# Binder design against a PadR-family transcriptional regulator

A tryptophan on a β-strand is the landmark of this site on a PadR-family transcriptional regulator. Around it lie arginines, tyrosines and a loop with two adjacent prolines. All structures and outcomes here are computed, and every verdict on binding reflects a prediction of interface quality, with nothing measured.

Target sequence: MVPGQSQALANLRRGVVEHCILASLRSGERYGFDIARDLEGTLLASAGTLYPLLSRLRKTGLVASSWQESTEGPPRRYYRLTDDGEAALQAFESAWVPFRDAVDAALSDHPTPIDHSTVDHQEEPS

Starting binder: MKISEAEFRRLLRAIGDPGYGAAQLKSDLEDYGLTEEEFLERLRRSPLSKRERAYAKRYERLARQ

Modelled complex:
């Protein structure tokens, strides 16, 4: 096991993924399966990990759900943003760009060493 | 709070959707304070159509593991 790597990824995903779920609901109510399909991969390790996140978002009041009956198939649970969920997403968006830029800047300050070709003269001449 | 008959029947129909898996059912049952085992026990006692029985049997088999 590589300690720290698993924790760091889990911590990053948890805070970020929940707001990505909120963003996916901005255009209207969505089926849980469709949310999972859109986020699975980079943001969700599997479709099944969505549902505990949706449950937490419902319990904190950021997401609501309703059931829709269908004459042509099984009923499906739709999820939607609440007013609090929309406010949380807007706060996340306003914070995300400067946070992202600050992280990128910090990582750029200590880059992996560059190939030896032409940049050796950037070091101090004195 | 316990699940109403209408809510139970809705979940019973929902487990027939290929996109409705065990993780979703566990999460939905949490709204009612129910475990999967309690849901399955009530499912076993309920009158079911042939289609519903097929979905319930498949789900019960998967849920035991």
């Amino acid at each position: 096991m590589v300690p720290g790597q698993s924790q760091a990824l889990a911590n990053l995903r948890r805070g970020v993924v929940e707001h990505c779920i909120l963003a996916s609901l901005r255009s209207g109510e969505r089926y849980g399966f469709d949310i999972a399909r859109d986020l699975e991969g980079t943001l969700l390790a599997s479709a099944g990990t969505l549902y505990p996140l949706l449950s937490r978002l419902r319990k904190t009041g950021l997401v609501a759900s309703s059931w829709q009956e269908s004459t042509e198939g099984p009923p499906r649970r739709y999820y939607r943003l609440t007013d609090d969920g929309e406010a949380a997403l807007q706060a996340f968006e306003s914070a995300w760009v400067p946070f992202r830029d600050a992280v990128d800047a910090a990582l750029s300050d200590h880059p992996t060493p560059i190939d030896h070709s032409t940049v050796d003269h950037q070091e101090e001449p004195s | 709070m316990k699940i109403s008959e209408a809510e139970f029947r809705r979940l019973l129909r929902a487990i027939g959707d290929p996109g409705y898996g065990a993780a979703q059912l566990k999460s939905d049952l949490e709204d009612y304070g129910l475990t999967e085992e309690e849901f399955l026990e009530r499912l076993r006692r309920s009158p079911l159509s042939k289609r519903e029985r097929a979905y319930a049997k498949r789900y019960e088999r998967l849920a035991r593991q």

The 65-residue minibinder meets the target's Trp67 with helix 1, Arg76 with the following loop, and Tyr51, Arg58 and Arg77 with helix 2. Each trial changes binder residues in the baseline, the best design so far.

## The arginines and the tryptophan

Trial 1 combines Gly19Asn, Asp31Glu and Leu40Ala. In the binder, loop residue Gly19 grazes the target's Phe33, Asp31 in helix 2 forms salt bridges with its Arg58 and Arg77, and Leu40 in helix 3 has no stable contact. The modelled interface improves, and all three changes enter the baseline. Asn19 rests on Phe33, while Glu31 keeps both bridges and also packs against Arg58. Either could help, but their contributions cannot be separated from each other or from Ala40.

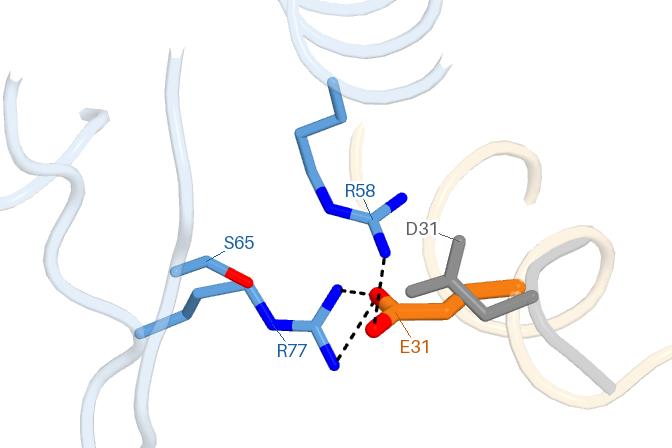
Asp31Glu beside the target's Arg58, Ser65 and Arg77, with the old side chain gray, the new one orange and target residues blue. These views use one predicted model apiece and draw its polar contacts as dashes; some don't hold up in repeat predictions, and the text doesn't count them.

Trial 2 makes Ala14Val in helix 1, where the alanine lies against the target's Trp67. The variant underperforms in silico and is dropped. Valine also reaches the target's Pro75, but binder Gln24 loses its hydrogen bond to the target's Tyr51. A branched side chain may fit this spot less well.

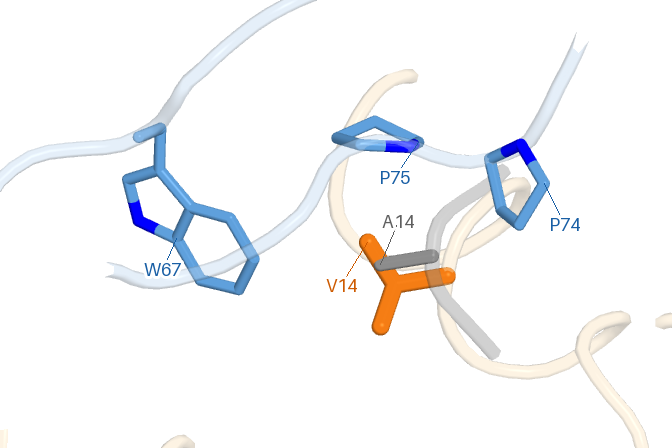
Ala14Val with the target's Trp67, Pro74 and Pro75.

Trial 3 pairs Leu11Trp with Asn19Met, replacing a helix 1 contact with the target's Trp67 and the loop's contact with its Phe33. The modelled interface deteriorates sharply, leaving no reliable placement for the binder. Crowding by either larger side chain is plausible.

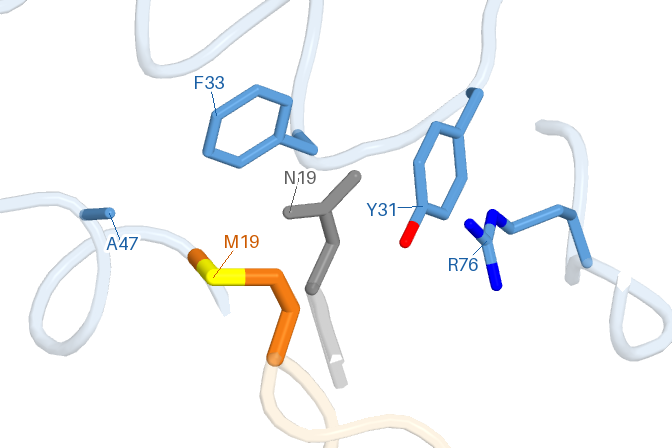
Asn19Met near the target's Tyr31, Phe33 and Arg76.

In trial 4, Glu31Lys reverses the charge that pairs with the target's Arg58 and Arg77. The result is far inferior by the score, and the binding mode becomes uncertain. A positive side chain facing two arginines probably replaces attraction with repulsion.

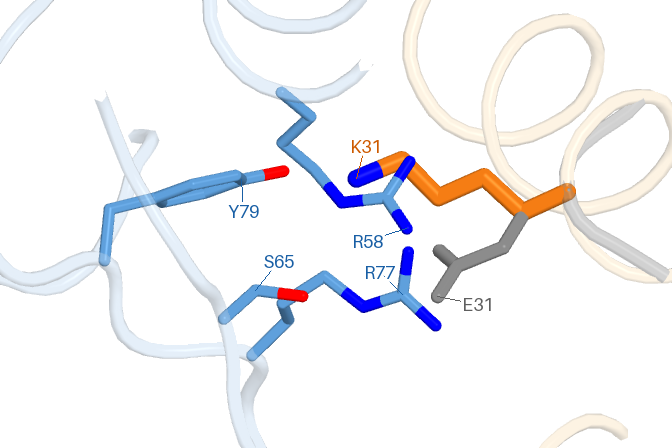
Glu31Lys overlaid on the baseline pose, with the target's Arg58 and Arg77.

## Helix 2 and the strand face

Trial 5 brings together Ala23Gly, Gln24Glu and Glu36Lys. In helix 2, Ala23 touches the target's Gly48 and Tyr51, and Gln24 packs against and hydrogen bonds to that tyrosine. Glu36 in helix 3 has no lasting contact. The modelled interface holds about level, so the baseline stays. Gly23 only brushes Tyr51, and Glu24 keeps the packing without the hydrogen bond. The lost contacts may matter little, or the changes may offset one another.

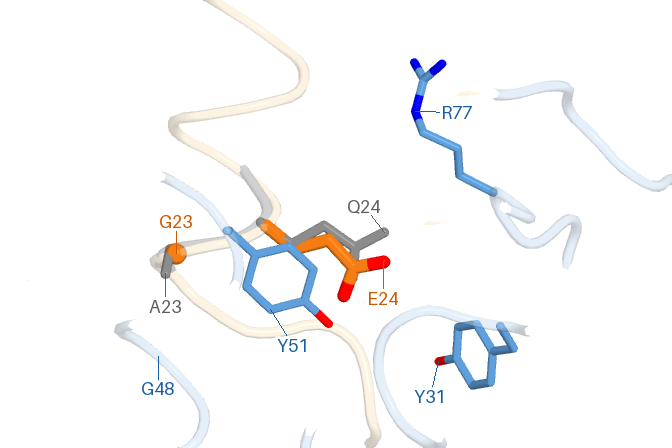
Gln24Glu and Ala23Gly with the target's Tyr31, Gly48 and Tyr51.

Trial 6 returns to the alanine on the target's Trp67 with Ala14Ser. This design is inferior by the score and is set aside. Serine keeps that contact and adds packing and a hydrogen bond to the target's Pro75, the bond going to its backbone. The contacts do not explain the decline, though both serine and valine favor helices less than alanine does.

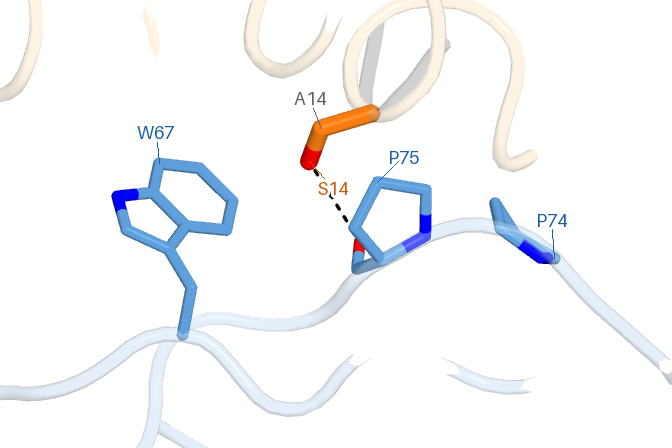
Ala14Ser beside the target's Trp67, Pro74 and Pro75.

Trial 7 applies Ala14Leu, Asp28Asn and Glu31Ala. Binder Ala14 and Asp28 both touch the target's Trp67. Asp28, in helix 2, also pairs with its Arg77, and Glu31 with both Arg58 and Arg77. The variant underperforms badly in silico, with no dependable pose. Removing both acids is a likely cause, although the bulk of leucine could contribute.

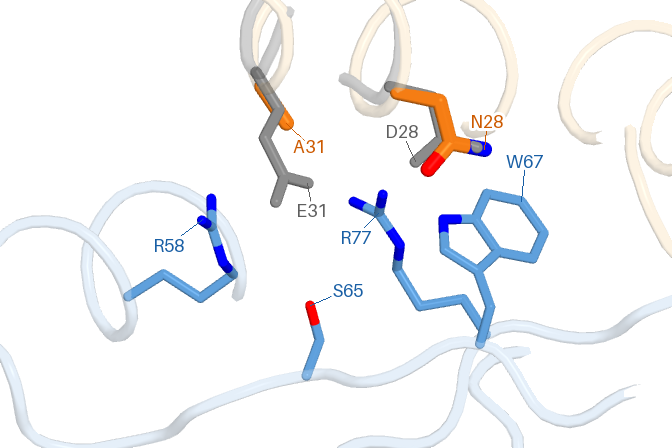
Glu31Ala and Asp28Asn overlaid on the baseline pose, with the target's Arg58, Trp67 and Arg77.

Trial 8 makes Asp28Glu alone, lengthening the acid that touches the target's Trp67 and pairs with its Arg77. It outperforms the baseline in silico and replaces it. Both contacts persist. Binder Asn19 gains a hydrogen bond to the target's Tyr31, while Gln24 loses its bond to Tyr51 and some packing shifts. The extra methylene may let the salt bridge form with the binder seated more comfortably.

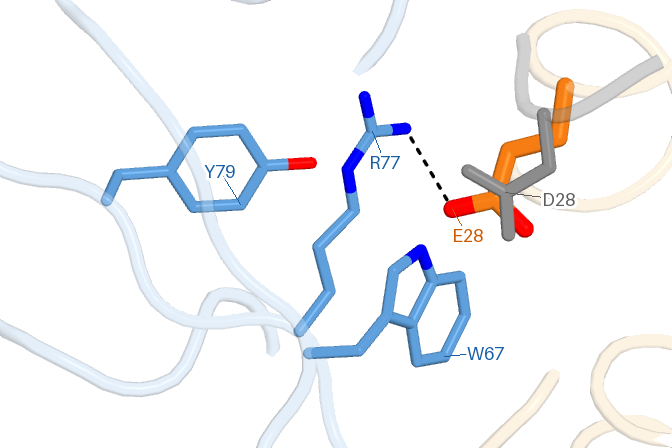
Asp28Glu with the target's Trp67, Arg77 and Tyr79.

## The binder loop and the tyrosines

Trial 9 couples Glu7Asp, at a helix 1 position without stable contacts, with Gln24Glu, where the glutamine rests on the target's Tyr51. A large deterioration of the modelled interface follows. Glu24 hydrogen bonds to Tyr51, but the binder loses the bond from Asn19 to the target's Tyr31 and the bridge from Glu31 to its Arg77. Since Gln24Glu was part of the level result in trial 5, its effect may depend on context, or Asp7 may be responsible.

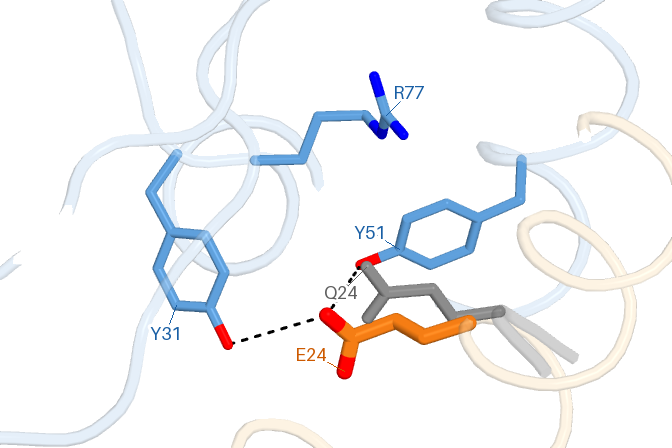
Gln24Glu among the target's Tyr31, Tyr51 and Arg77.

Trial 10 introduces Asp17Ala, Asn19Arg and Gln24Asp. In the binder loop, Asp17 pairs with the target's Arg76, touches Pro74 and hydrogen bonds to Tyr31. Binder Asn19 meets the target's Tyr31 and Phe33, and Gln24 its Tyr51. By the score the variant is much inferior, and it cannot be placed with confidence. Removing an acid and adding a positive charge near Arg76 could explain this, though Asp24 is also a suspect.

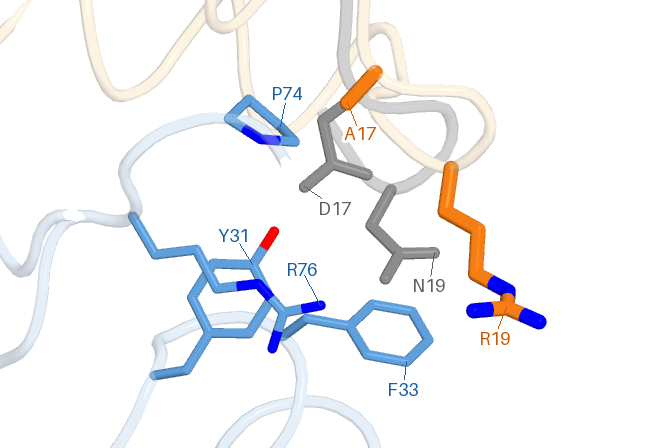
Asp17Ala and Asn19Arg with the target's Tyr31, Phe33, Pro74 and Arg76.

Trial 11 uses Asp17Val and Asn19Val, replacing both loop residues that hydrogen bond to the target's Tyr31, including the partner of its Arg76. The modelled interface deteriorates severely, and no trustworthy pose emerges. Valine's side chain can make none of these polar contacts, and its branching may also strain the loop.

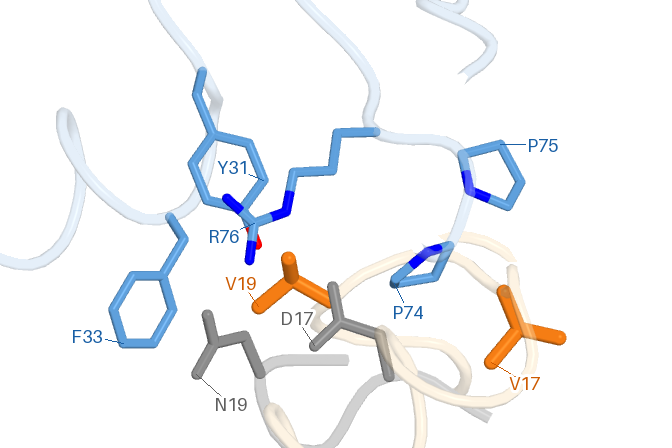
Asp17Val and Asn19Val overlaid on the baseline pose, with the target's Tyr31, Phe33 and Arg76.

Trial 12 tests Gln24Met on its own, at the residue lying against the target's Tyr51. It underperforms in silico by a wide margin. Methionine spreads across the target's Tyr31, Phe33 and Tyr51, while binder Asn19 loses its bond to Tyr31. The added hydrophobic contact may come at the expense of the loop's polar fit.

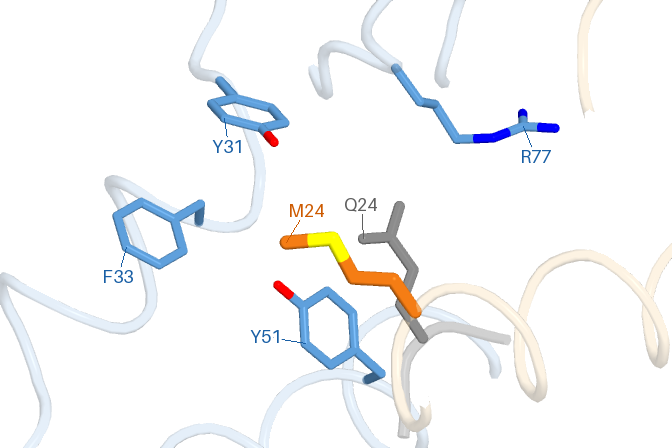
Gln24Met among the target's Tyr31, Phe33 and Tyr51.

## The target helix and the neighboring arginines

Trial 13 joins Ser27Ala with Glu36Pro. Ser27 in helix 2 packs against the target's Tyr51 and hydrogen bonds to its backbone, while Glu36 has no stable partner. The pair is superior by the score and is carried forward. Ala27 retains only the packing, and Pro36 makes no lasting contact. Alanine may stabilize helix 2 and proline may stiffen the start of helix 3, but neither is tested alone.

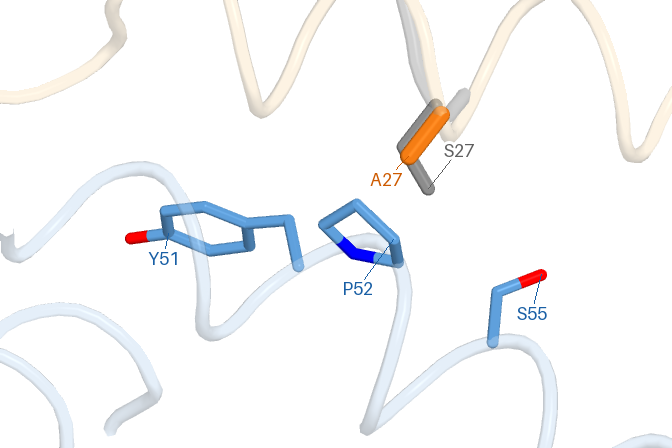
Ser27Ala beside the target's Tyr51, Pro52 and Ser55.

Trial 14 makes Glu31Thr. In this baseline the glutamate touches and hydrogen bonds to the target's Ser55, besides bridging its Arg58 and Arg77. The modelled interface deteriorates greatly. Threonine manages only a hydrogen bond to Arg58, and binder Asn19 loses its bond to the target's Tyr31. As with lysine, the missing negative charge is the likely problem.

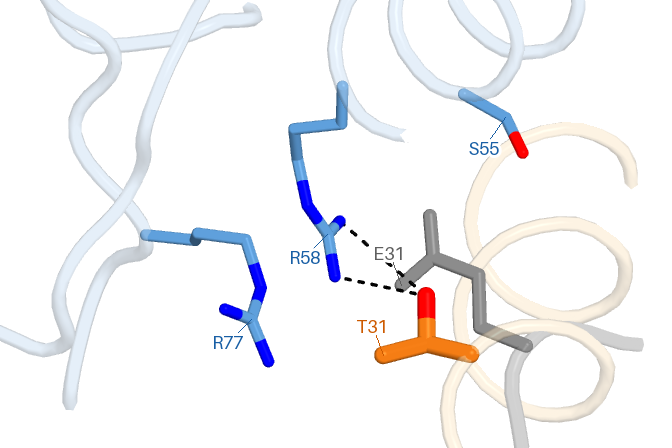
Glu31Thr with the target's Ser55, Arg58 and Arg77.

With Asn19Gln, trial 15 extends the loop amide that bonds to the target's Tyr31 and rests on its Phe33. The longer version underperforms in silico and is not kept. Glutamine preserves both contacts and adds a hydrogen bond to the target's Arg76, so the contacts offer no explanation. Asparagine may simply suit the loop's shape better.

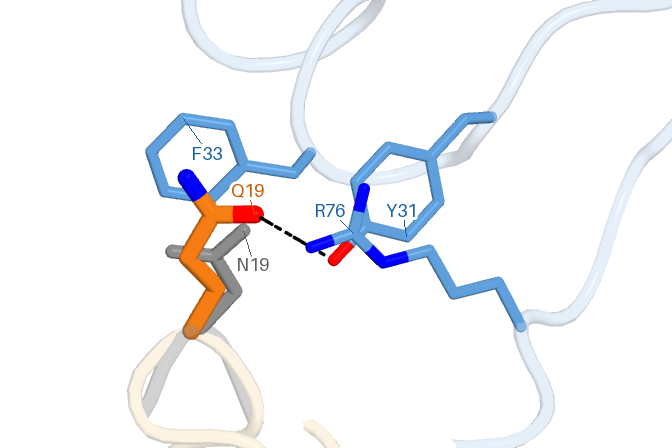
Asn19Gln near the target's Tyr31, Phe33 and Arg76.

Trial 16 combines Ala14Ser, Asn19Glu and Glu28Asp. The old residues touch the target's Trp67, its Tyr31 and Phe33, and its Trp67 and Arg77, respectively. The combination proves far inferior by the score. Ser14 bonds to the backbone of the target's Pro75, Glu19 trades the Tyr31 bond for a salt bridge with Arg76, and Asp28 keeps its bridge but leaves Trp67. Ser14 and Asp28 each fared worse than their alternatives earlier, so Glu19 cannot be singled out.

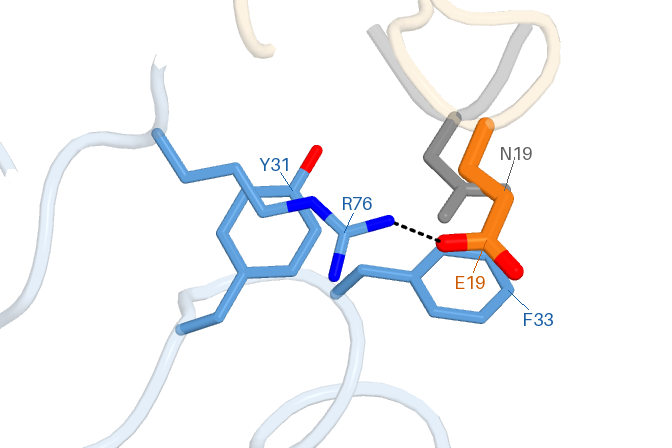
Asn19Glu with the target's Tyr31, Phe33 and Arg76.

Trial 17 enlarges the binder's alanine on the target's Tyr51 through Ala27Leu. The modelled interface deteriorates, and alanine stays. Leucine also reaches the target's Ser55, but binder Glu31 loses its hydrogen bond to that serine and Asn19 its bond to Tyr31. The extra bulk may nudge helix 2 out of position.

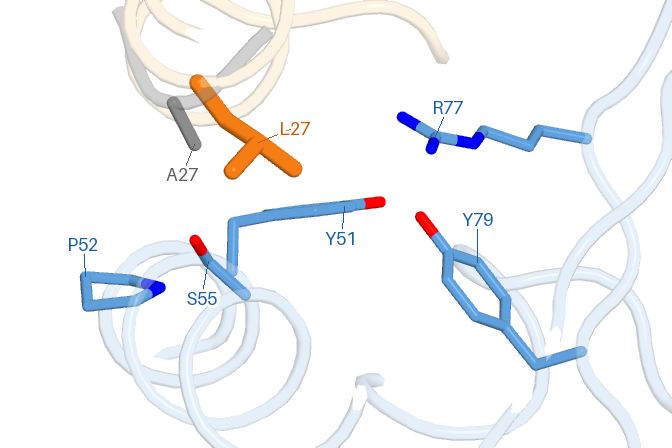
Ala27Leu against the target's Tyr51, Pro52 and Ser55.

Trial 18 makes Arg13Phe and Glu31Ala. Arg13 in helix 1 pairs with the target's Glu69 and touches its Pro75, while binder Glu31 engages Ser55, Arg58 and Arg77. The design underperforms heavily in silico, and its placement is unresolved. Losing salt bridges on both helices is the probable cause, with neither change isolated.

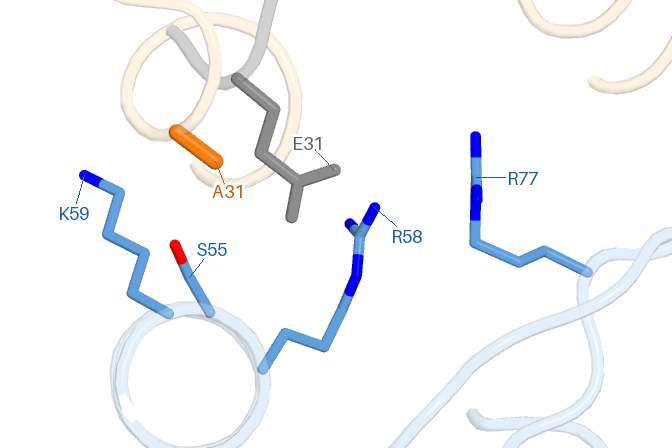
Glu31Ala with the target's Ser55, Arg58 and Arg77.

## What the predictions favor

The best design comes from trial 13 and carries Gly19Asn, Ser27Ala, Asp28Glu, Asp31Glu, Glu36Pro and Leu40Ala. It is far superior to the start by the score, and its interface is predicted with confidence.

Final binder: MKISEAEFRRLLRAIGDPNYGAAQLKAELEEYGLTPEEFAERLRRSPLSKRERAYAKRYERLARQ

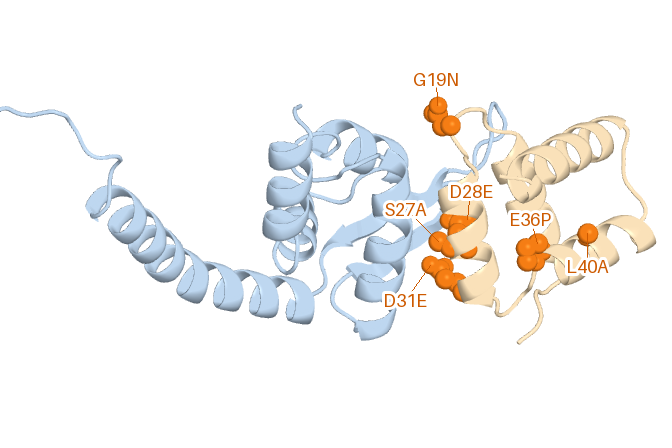
The final complex, with the target pale blue, the binder pale orange and side chains that differ from the start as orange spheres.

The predictions favor acids facing the target's arginines. Binder position 31 needs a negative charge for Arg58 and Arg77, and position 28 does better with glutamate than aspartate against Arg77 and Trp67. Binder Asp17 pairs with the target's Arg76 and Arg13 with its Glu69. Both look worth keeping, although neither is changed alone.

Against the aromatic residues, modest side chains are favored: alanine at binder position 14 on Trp67, a small residue at 27 and glutamine at 24 on Tyr51, and asparagine at 19 by Tyr31 and Phe33. The models argue against neutralizing or reversing the charge at 31, adding hydrophobic bulk at 14, 24 or 27, and stripping the loop of its polar groups. On this surface, an extra contact often accompanies a poorer predicted interface, especially when an existing polar contact is lost.